# Side-chain substitutions in a minibinder for a PTS EIIA domain

The target is a PTS EIIA type-2 domain-containing protein from Enterobacterales.

Target sequence: MSIFSTEMIVLHLDARDKQDALMQLAKRIEAAGKLQVGGFDNFMLSLNKREEEFSTAVGYDYAIPHGKSDAVAVPAVAYAHLTQPILWDEEDEDWVENLFMIAVPAASAGDEHIKILTKLATAIMDDDFREHISQAKEPNQVIDIIEKFTS

Starting binder: QLSPEVLEAIDDYLSFFRVLRSKIIRRSGDDDDDDDDRLRRAFRRFPRIIQSELEEFILEDLAQ

Co-folded model of the target and the binder:
Amino acid sequence: MSIFSTEMIVLHLDARDKQDALMQLAKRIEAAGKLQVGGFDNFMLSLNKREEEFSTAVGYDYAIPHGKSDAVAVPAVAYAHLTQPILWDEEDEDWVENLFMIAVPAASAGDEHIKILTKLATAIMDDDFREHISQAKEPNQVIDIIEKFTS
Amino acid sequence: QLSPEVLEAIDDYLSFFRVLRSKIIRRSGDDDDDDDDRLRRAFRRFPRIIQSELEEFILEDLAQ
């Protein structure tokens, strides 16, 4: 089972605010079968708990919300392009247009979680990656770009 | 003693930091203020997030 799937790619996510964006993208991870049965609320709690520690906004109008939880059945990465910028961190005024949501099982969180984070971070800092993502028209194109820049 | 998995995670983080450092160095005197601000945010934000997860992993490993 791949950590990416087209069901978890949303090219035009219309969300009211940060919580709404997190909820809609987490529903895509659930719909793709990546959560334990009945695990959605616990996964949302893990996302919110991580965000409360400090914001996952990373610059370049990207955020990388992530949840490490027993509610996650298999590792998954979802992507969304927001139709409008959303304020992710009021203190630093971080406005976000792109989300990578990372879900990892608590039992397997260790080095796999770090690998996903470091590879995504490296890709997001690459100007070519961000340009290709902004031009993608279909979910499969997004997956191809991510795999090319994280391999 | 740390597990091989933790040592690999540390190496992954160091590799990321080298990428970040190289982007700072390649800023060769071209002064695009928007790119500078975005790079400064990434330099502050990415290490904090990744280091936090790495610290949790290290502490979990040591508790075993």
């Amino acid at each position: 089972m791949s950590i990416f799937s087209t069901e978890m790619i949303v090219l035009h996510l219309d969300a009211r605010d940060k919580q709404d964006a997190l909820m809609q993208l987490a529903k895509r991870i659930e719909a793709a079968g990546k959560l334990q049965v009945g695990g959605f609320d616990n996964f949302m709690l893990s996302l919110n708990k991580r965000e409360e520690e400090f914001s996952t906004a990373v610059g370049y109008d990207y955020a990388i919300p992530h949840g490490k939880s027993d509610a996650v059945a298999v590792p998954a990465v979802a992507y969304a392009h927001l139709t409008q910028p959303i304020l992710w961190d009021e203190e630093d005024e971080d406005w976000v247009e792109n989300l990578f949501m990372i879900a990892v099982p608590a039992a397997s969180a260790g080095d796999e979680h770090i690998k996903i984070l470091t590879k995504l971070a490296t890709a997001i800092m690459d100007d070519d990656f961000r340009e290709h993502i902004s031009q993608a028209k279909e979910p499969n194109q997004v997956i191809d770009i991510i795999e090319k820049f994280t391999s | 003693q740390l597990s091989p998995e933790v040592l690999e995670a540390i190496d992954d983080y160091l590799s990321f930091f080298r990428v970040l450092r190289s982007k700072i160095i390649r800023r060769s005197g071209d002064d695009d203020d928007d790119d500078d601000d975005r790079l400064r945010r990434a330099f502050r934000r990415f290490p904090r997030i990744i280091q936090s997860e790495l610290e949790e992993f290290i502490l979990e490993d040591l508790a075993q």

All structures and binding effects are computed predictions, not measurements.

## Binder contacts near target M125 and D111

Introducing L20R into the binder greatly decreases its predicted affinity for the target. In the starting design, which serves as the reference, L20 of helix 1 packs against target M125. The mutant cannot be placed on the target with confidence, so its contacts are unknown. This particular design may depend on the nonpolar contact, and the leucine is retained.

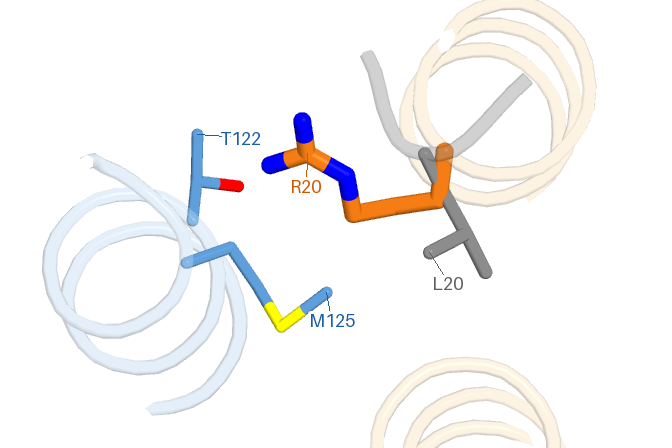
L20R beside target T122 and M125, with the old side chain gray, the new one orange and target residues blue. Here and below, any dashes link polar atoms that lie close in one sampled model; the text goes by what most predictions agree on, which may be fewer bonds.

The next mutant, A9F+A42I, is predicted to bind far more weakly than the reference. Binder A9 in helix 1 lies against target D111 and I114, and A42 in helix 2 against target Y60. Again, no reliable pose emerges. A larger side chain may crowd either site, but the pair does not reveal which. Both alanines stay.

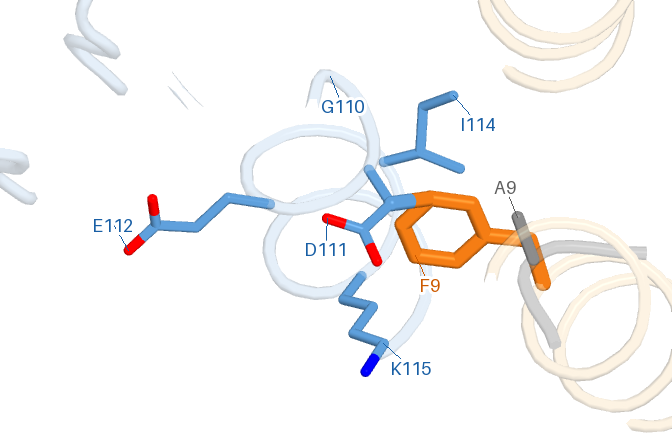
A9F with target G110, D111, I114 and K115.

The E8R+A42S mutant's engagement with the target likely intensifies. Binder E8 forms a salt bridge with target K115 but sits near the like charge of D111; arginine replaces this mixed arrangement with a salt bridge to D111. Binder S42 preserves the packing on target Y60, reaches M125 and hydrogen-bonds to the backbone of V58, which alanine's methyl group cannot do. Either substitution could explain the gain, and this mutant becomes the reference.

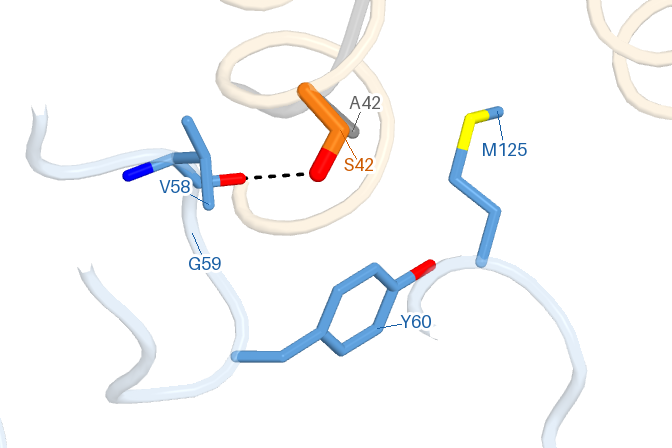
A42S with target V58, G59, Y60 and M125.

## Helix 1 along the target's helical face

Should A9G+F16W be adopted, the target is expected to be held more weakly. Glycine, lacking the methyl group of binder A9, only grazes target D111 and I114. Binder F16 rests on target T118, A121 and M125, whereas W16 keeps T118 and A121 but loses M125. Binder E5, V19 and K23 also lose packing, suggesting that helix 1 sits less closely. Neither substitution is kept.

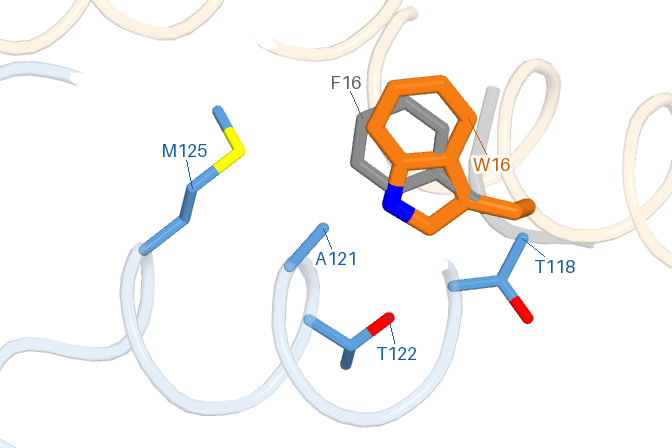
F16W with target T118, A121, T122 and M125.

The predicted effect of F16W+R48K on binding, judged against the reference, is a large reduction. Binder W16 again trades away target M125, although its indole now hydrogen-bonds to T122. In helix 2, K48 lies on target F54 just as arginine does. Binder A9 loses target I114, and K23 loses its hydrogen bond to the M125 backbone, but other contacts form, so the size of the drop is not well explained. The reference stands.

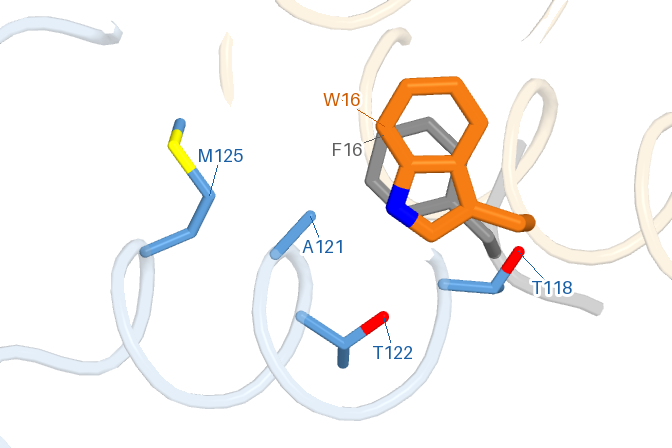
F16W near target T118, A121, T122 and M125.

Introducing E5D+D12N+K23E+R48T lowers the predicted affinity. Binder N12 removes a like-charge clash with target D111 and still touches K115, but gives up T118. Meanwhile, D5 brings a negative charge close to D111, and E23 lacks the lysine's packing and backbone hydrogen bond at target M125. Binder T48 still meets target F54. The losses may outweigh the relief at position 12, and the set is discarded.

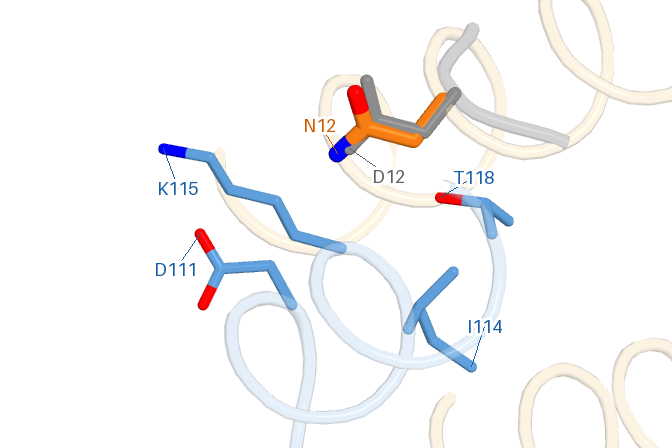
D12N with target D111, I114, K115 and T118.

The mutant D12I+F16W+R48K+E55D is predicted to bind more strongly than the reference. Isoleucine removes the binder's negative charge near target D111 and packs on I114 and the side chain of K115. Binder W16 rests on target T118 and A121, with hydrogen bonds to T122 and the T118 backbone. Binder K48 stays on target F54, and position 55 makes no lasting contact with either residue.

Because F16W+R48K alone is strongly unfavorable in the model, the improvement depends on adding D12I, E55D or both. D12I is the likelier cause, since it puts a hydrophobic group against a hydrophobic neighbor. All four substitutions enter the new reference.

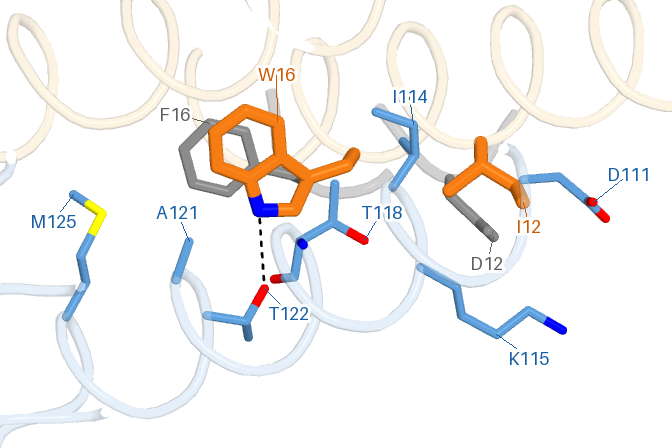
F16W and D12I with target D111, I114, K115, T118, A121, T122 and M125.

## Helix 2 and its surroundings

The P47A mutant's engagement with the target likely grows stronger. Neither proline nor alanine at this binder position makes steady contact with the target, yet binder W16, L39 and F43 all gain packing on target M125. Proline lacks the backbone NH needed for helical hydrogen bonding, so alanine plausibly makes helix 2 more regular and lets these side chains settle. Here a single substitution accounts for the gain, and it joins the reference.

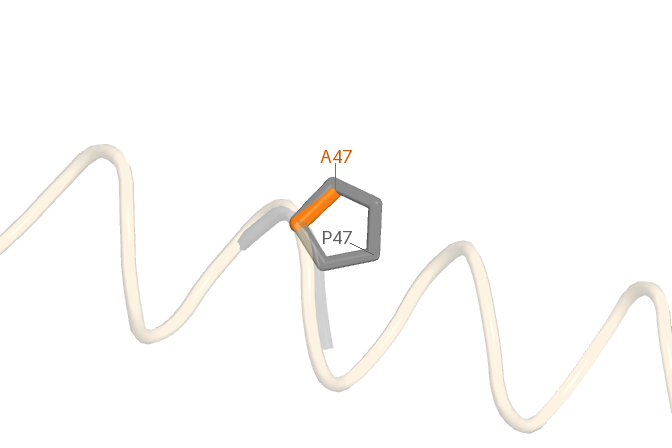
P47A, with no target residue near enough to be drawn.

Should L39A be adopted, the target is expected to be held about equally tightly. Binder residue 39 keeps its backbone hydrogen bond to target Y60, which does not require the leucine side chain. Both it and W16 lose target M125, while binder I24 gains that contact and may compensate. With no clear benefit, L39 remains.

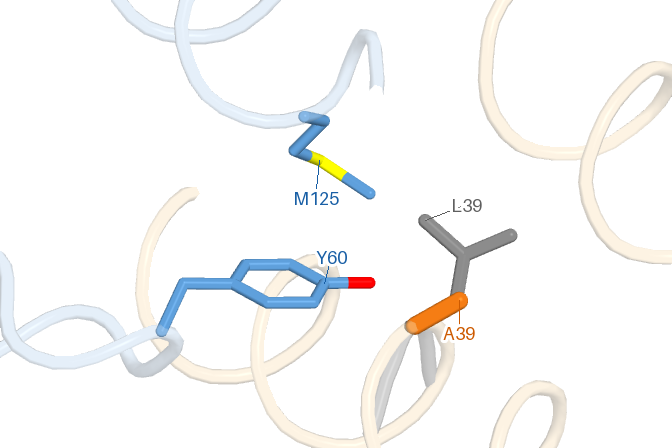
L39A with target Y60 and M125.

The predicted effect of K48R+S52Y on binding is roughly neutral. Lysine and arginine at binder position 48 both lie on target F54. Binder S52 also touches F54, and the larger tyrosine extends to target R50 and E53. Additional contact evidently need not improve a design, and the reference is unchanged.

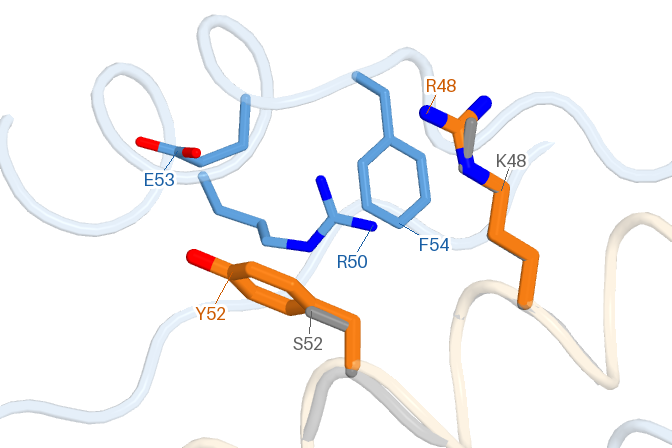
S52Y and K48R with target R50, E53 and F54.

## Contacts across both binder helices

Introducing A9G+L39A leaves the predicted affinity essentially unchanged. Binder G9 makes only glancing contact with target D111 and I114, while A39 again keeps the hydrogen bond to target Y60 and loses M125. Since L39A alone is about neutral, glycine appears tolerable here, perhaps because binder I12 now also covers I114. Neither substitution is carried forward.

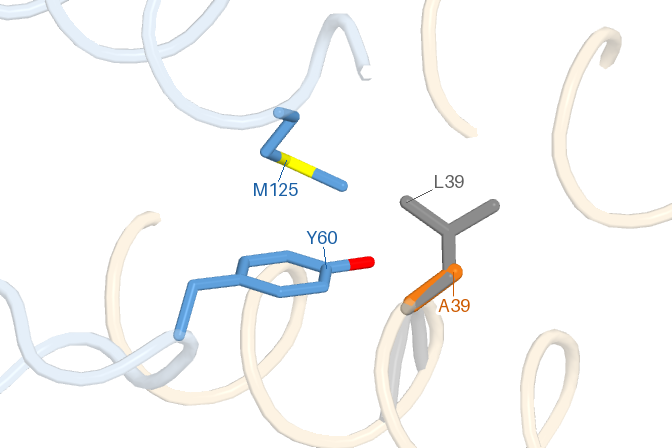
L39A near target Y60 and M125.

Evaluated on the present reference, L20R gives a binder predicted to bind about as strongly. Arginine packs on target M125 as leucine does, presumably through its aliphatic stem. The same substitution is very damaging in the starting design's prediction, so its cost depends on context: the improved interface may rely less on this position. L20 is retained.

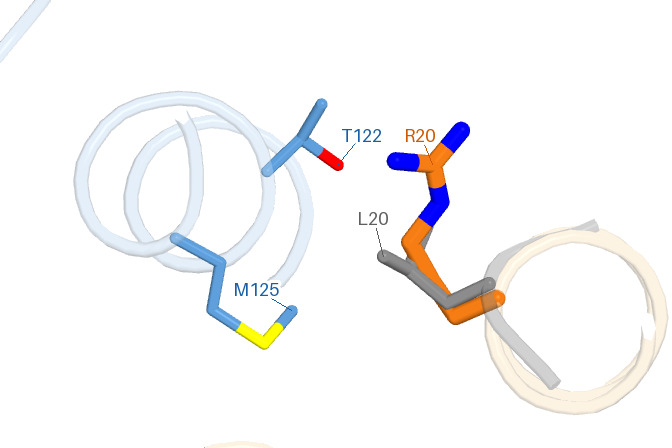
L20R with target T122 and M125.

The R8P+R45K+K48R+L54I mutant's engagement with the target likely fades. Binder P8 forfeits the salt bridge to target D111 and may distort helix 1. The conservative substitutions preserve their contacts: K45 with target V58, D92 and D94, R48 with target F54, and I54 with target I114. Elsewhere, binder W16 and S42 lose target M125. Proline is the leading suspect, though it is not tested alone, and the reference stays.

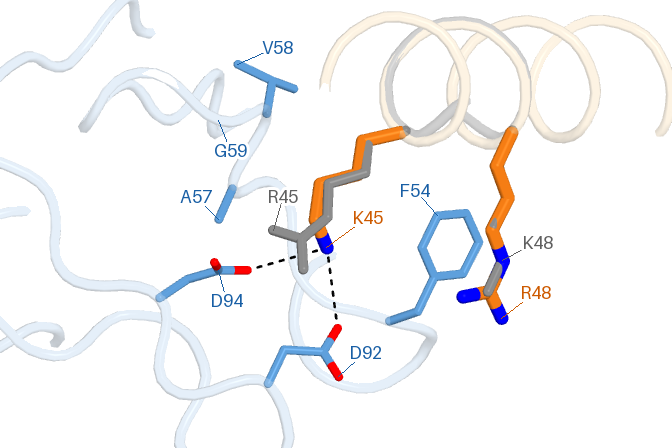
R45K and K48R with target F54, V58, D92 and D94.

Should V19E be adopted, the target is expected to be held much as before. Binder V19 touches target T122 in the starting design but has no lasting contact in the present reference, and glutamate makes none either. The charge probably stays in solvent. Valine is kept.

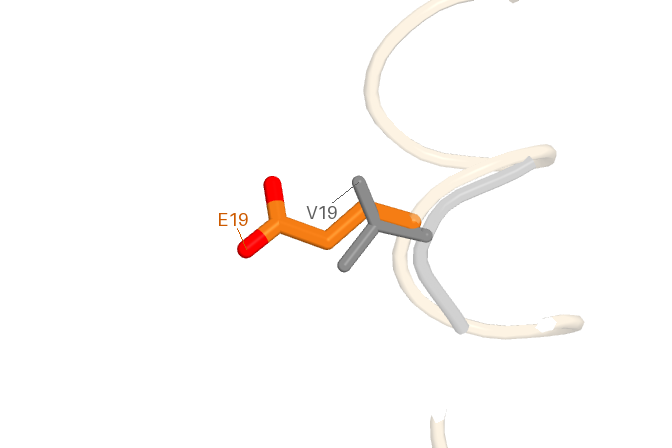
V19E, with no target residue close enough to appear.

The predicted effect of E5Q+A9Y+I12V+Y13N on binding is a large reduction. Binder Y9 hydrogen-bonds to target D111 but loses I114, and the shorter V12 no longer holds I114, K115 or T118. Binder positions 5 and 13 lose their faint contacts, and R8 loses its salt bridge to D111. The bulky tyrosine may push helix 1 away, a reading consistent with the mutant containing A9F, although neither aromatic is tested alone. The set is dropped.

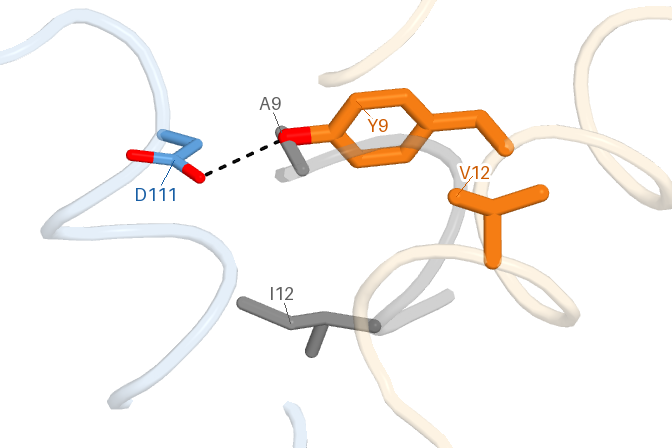
A9Y and I12V beside target D111, with the old binder laid onto the new pose.

Introducing L14N+L20R leaves the predicted affinity about the same. Binder position 14 makes no steady target contact as leucine or asparagine, and R20 again packs on target M125. This agrees with L20R alone on this reference, and neither substitution is adopted.

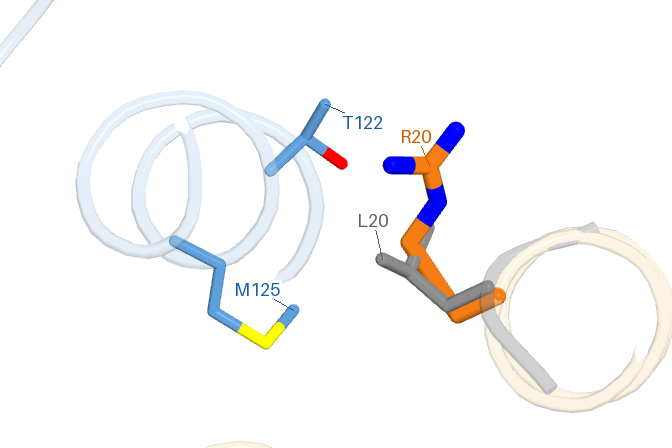
L20R next to target T122 and M125.

## The complete interface

The best design carries E8R+D12I+F16W+A42S+P47A+R48K+E55D and is predicted to bind far more strongly than the starting binder, with a confidently modelled interface.

Final binder: QLSPEVLRAIDIYLSWFRVLRSKIIRRSGDDDDDDDDRLRRSFRRFAKIIQSELDEFILEDLAQ

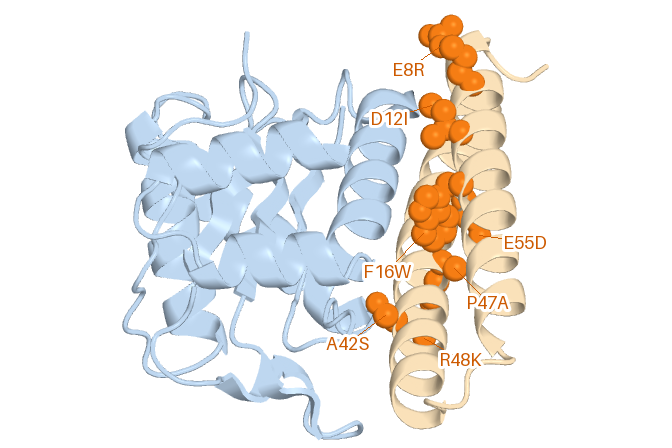
The whole final complex, with the target pale blue, the binder pale orange and side chains that differ from the start as orange spheres.

The predictions favor hydrophobic coverage of the target's helical face from I114 to M125. Binder I12, W16, F46, I50 and L54 supply much of it, with L20, L39 and F43 gathered around target M125. Tryptophan at 16 adds hydrogen bonds, but is favored only in company with D12I and E55D. Near target D111, the preferred arrangement is arginine at binder position 8, a small residue at 9 and a hydrophobic one at 12.

Against the target's loops, the favored design has a small hydroxyl-bearing residue at 42 for the V58 backbone, positive side chains at 41 and 45 for the acidic D92 and D94 patch, and I49 against target F54, T56 and I64. Binder E53 pairs with target R50 and H66, and binder E60 with target K68. Several of these contacts, including those of F46, I49, I50 and E53, are never varied, so their importance is inferred from structure alone.

In the improved binder, positions 14, 19, 20, 39, 48 and 52 appear tolerant of the changes tried. The predictions argue against proline at binder position 47 and, less directly, against proline at 8, aromatic bulk at 9 and acidic side chains facing target D111.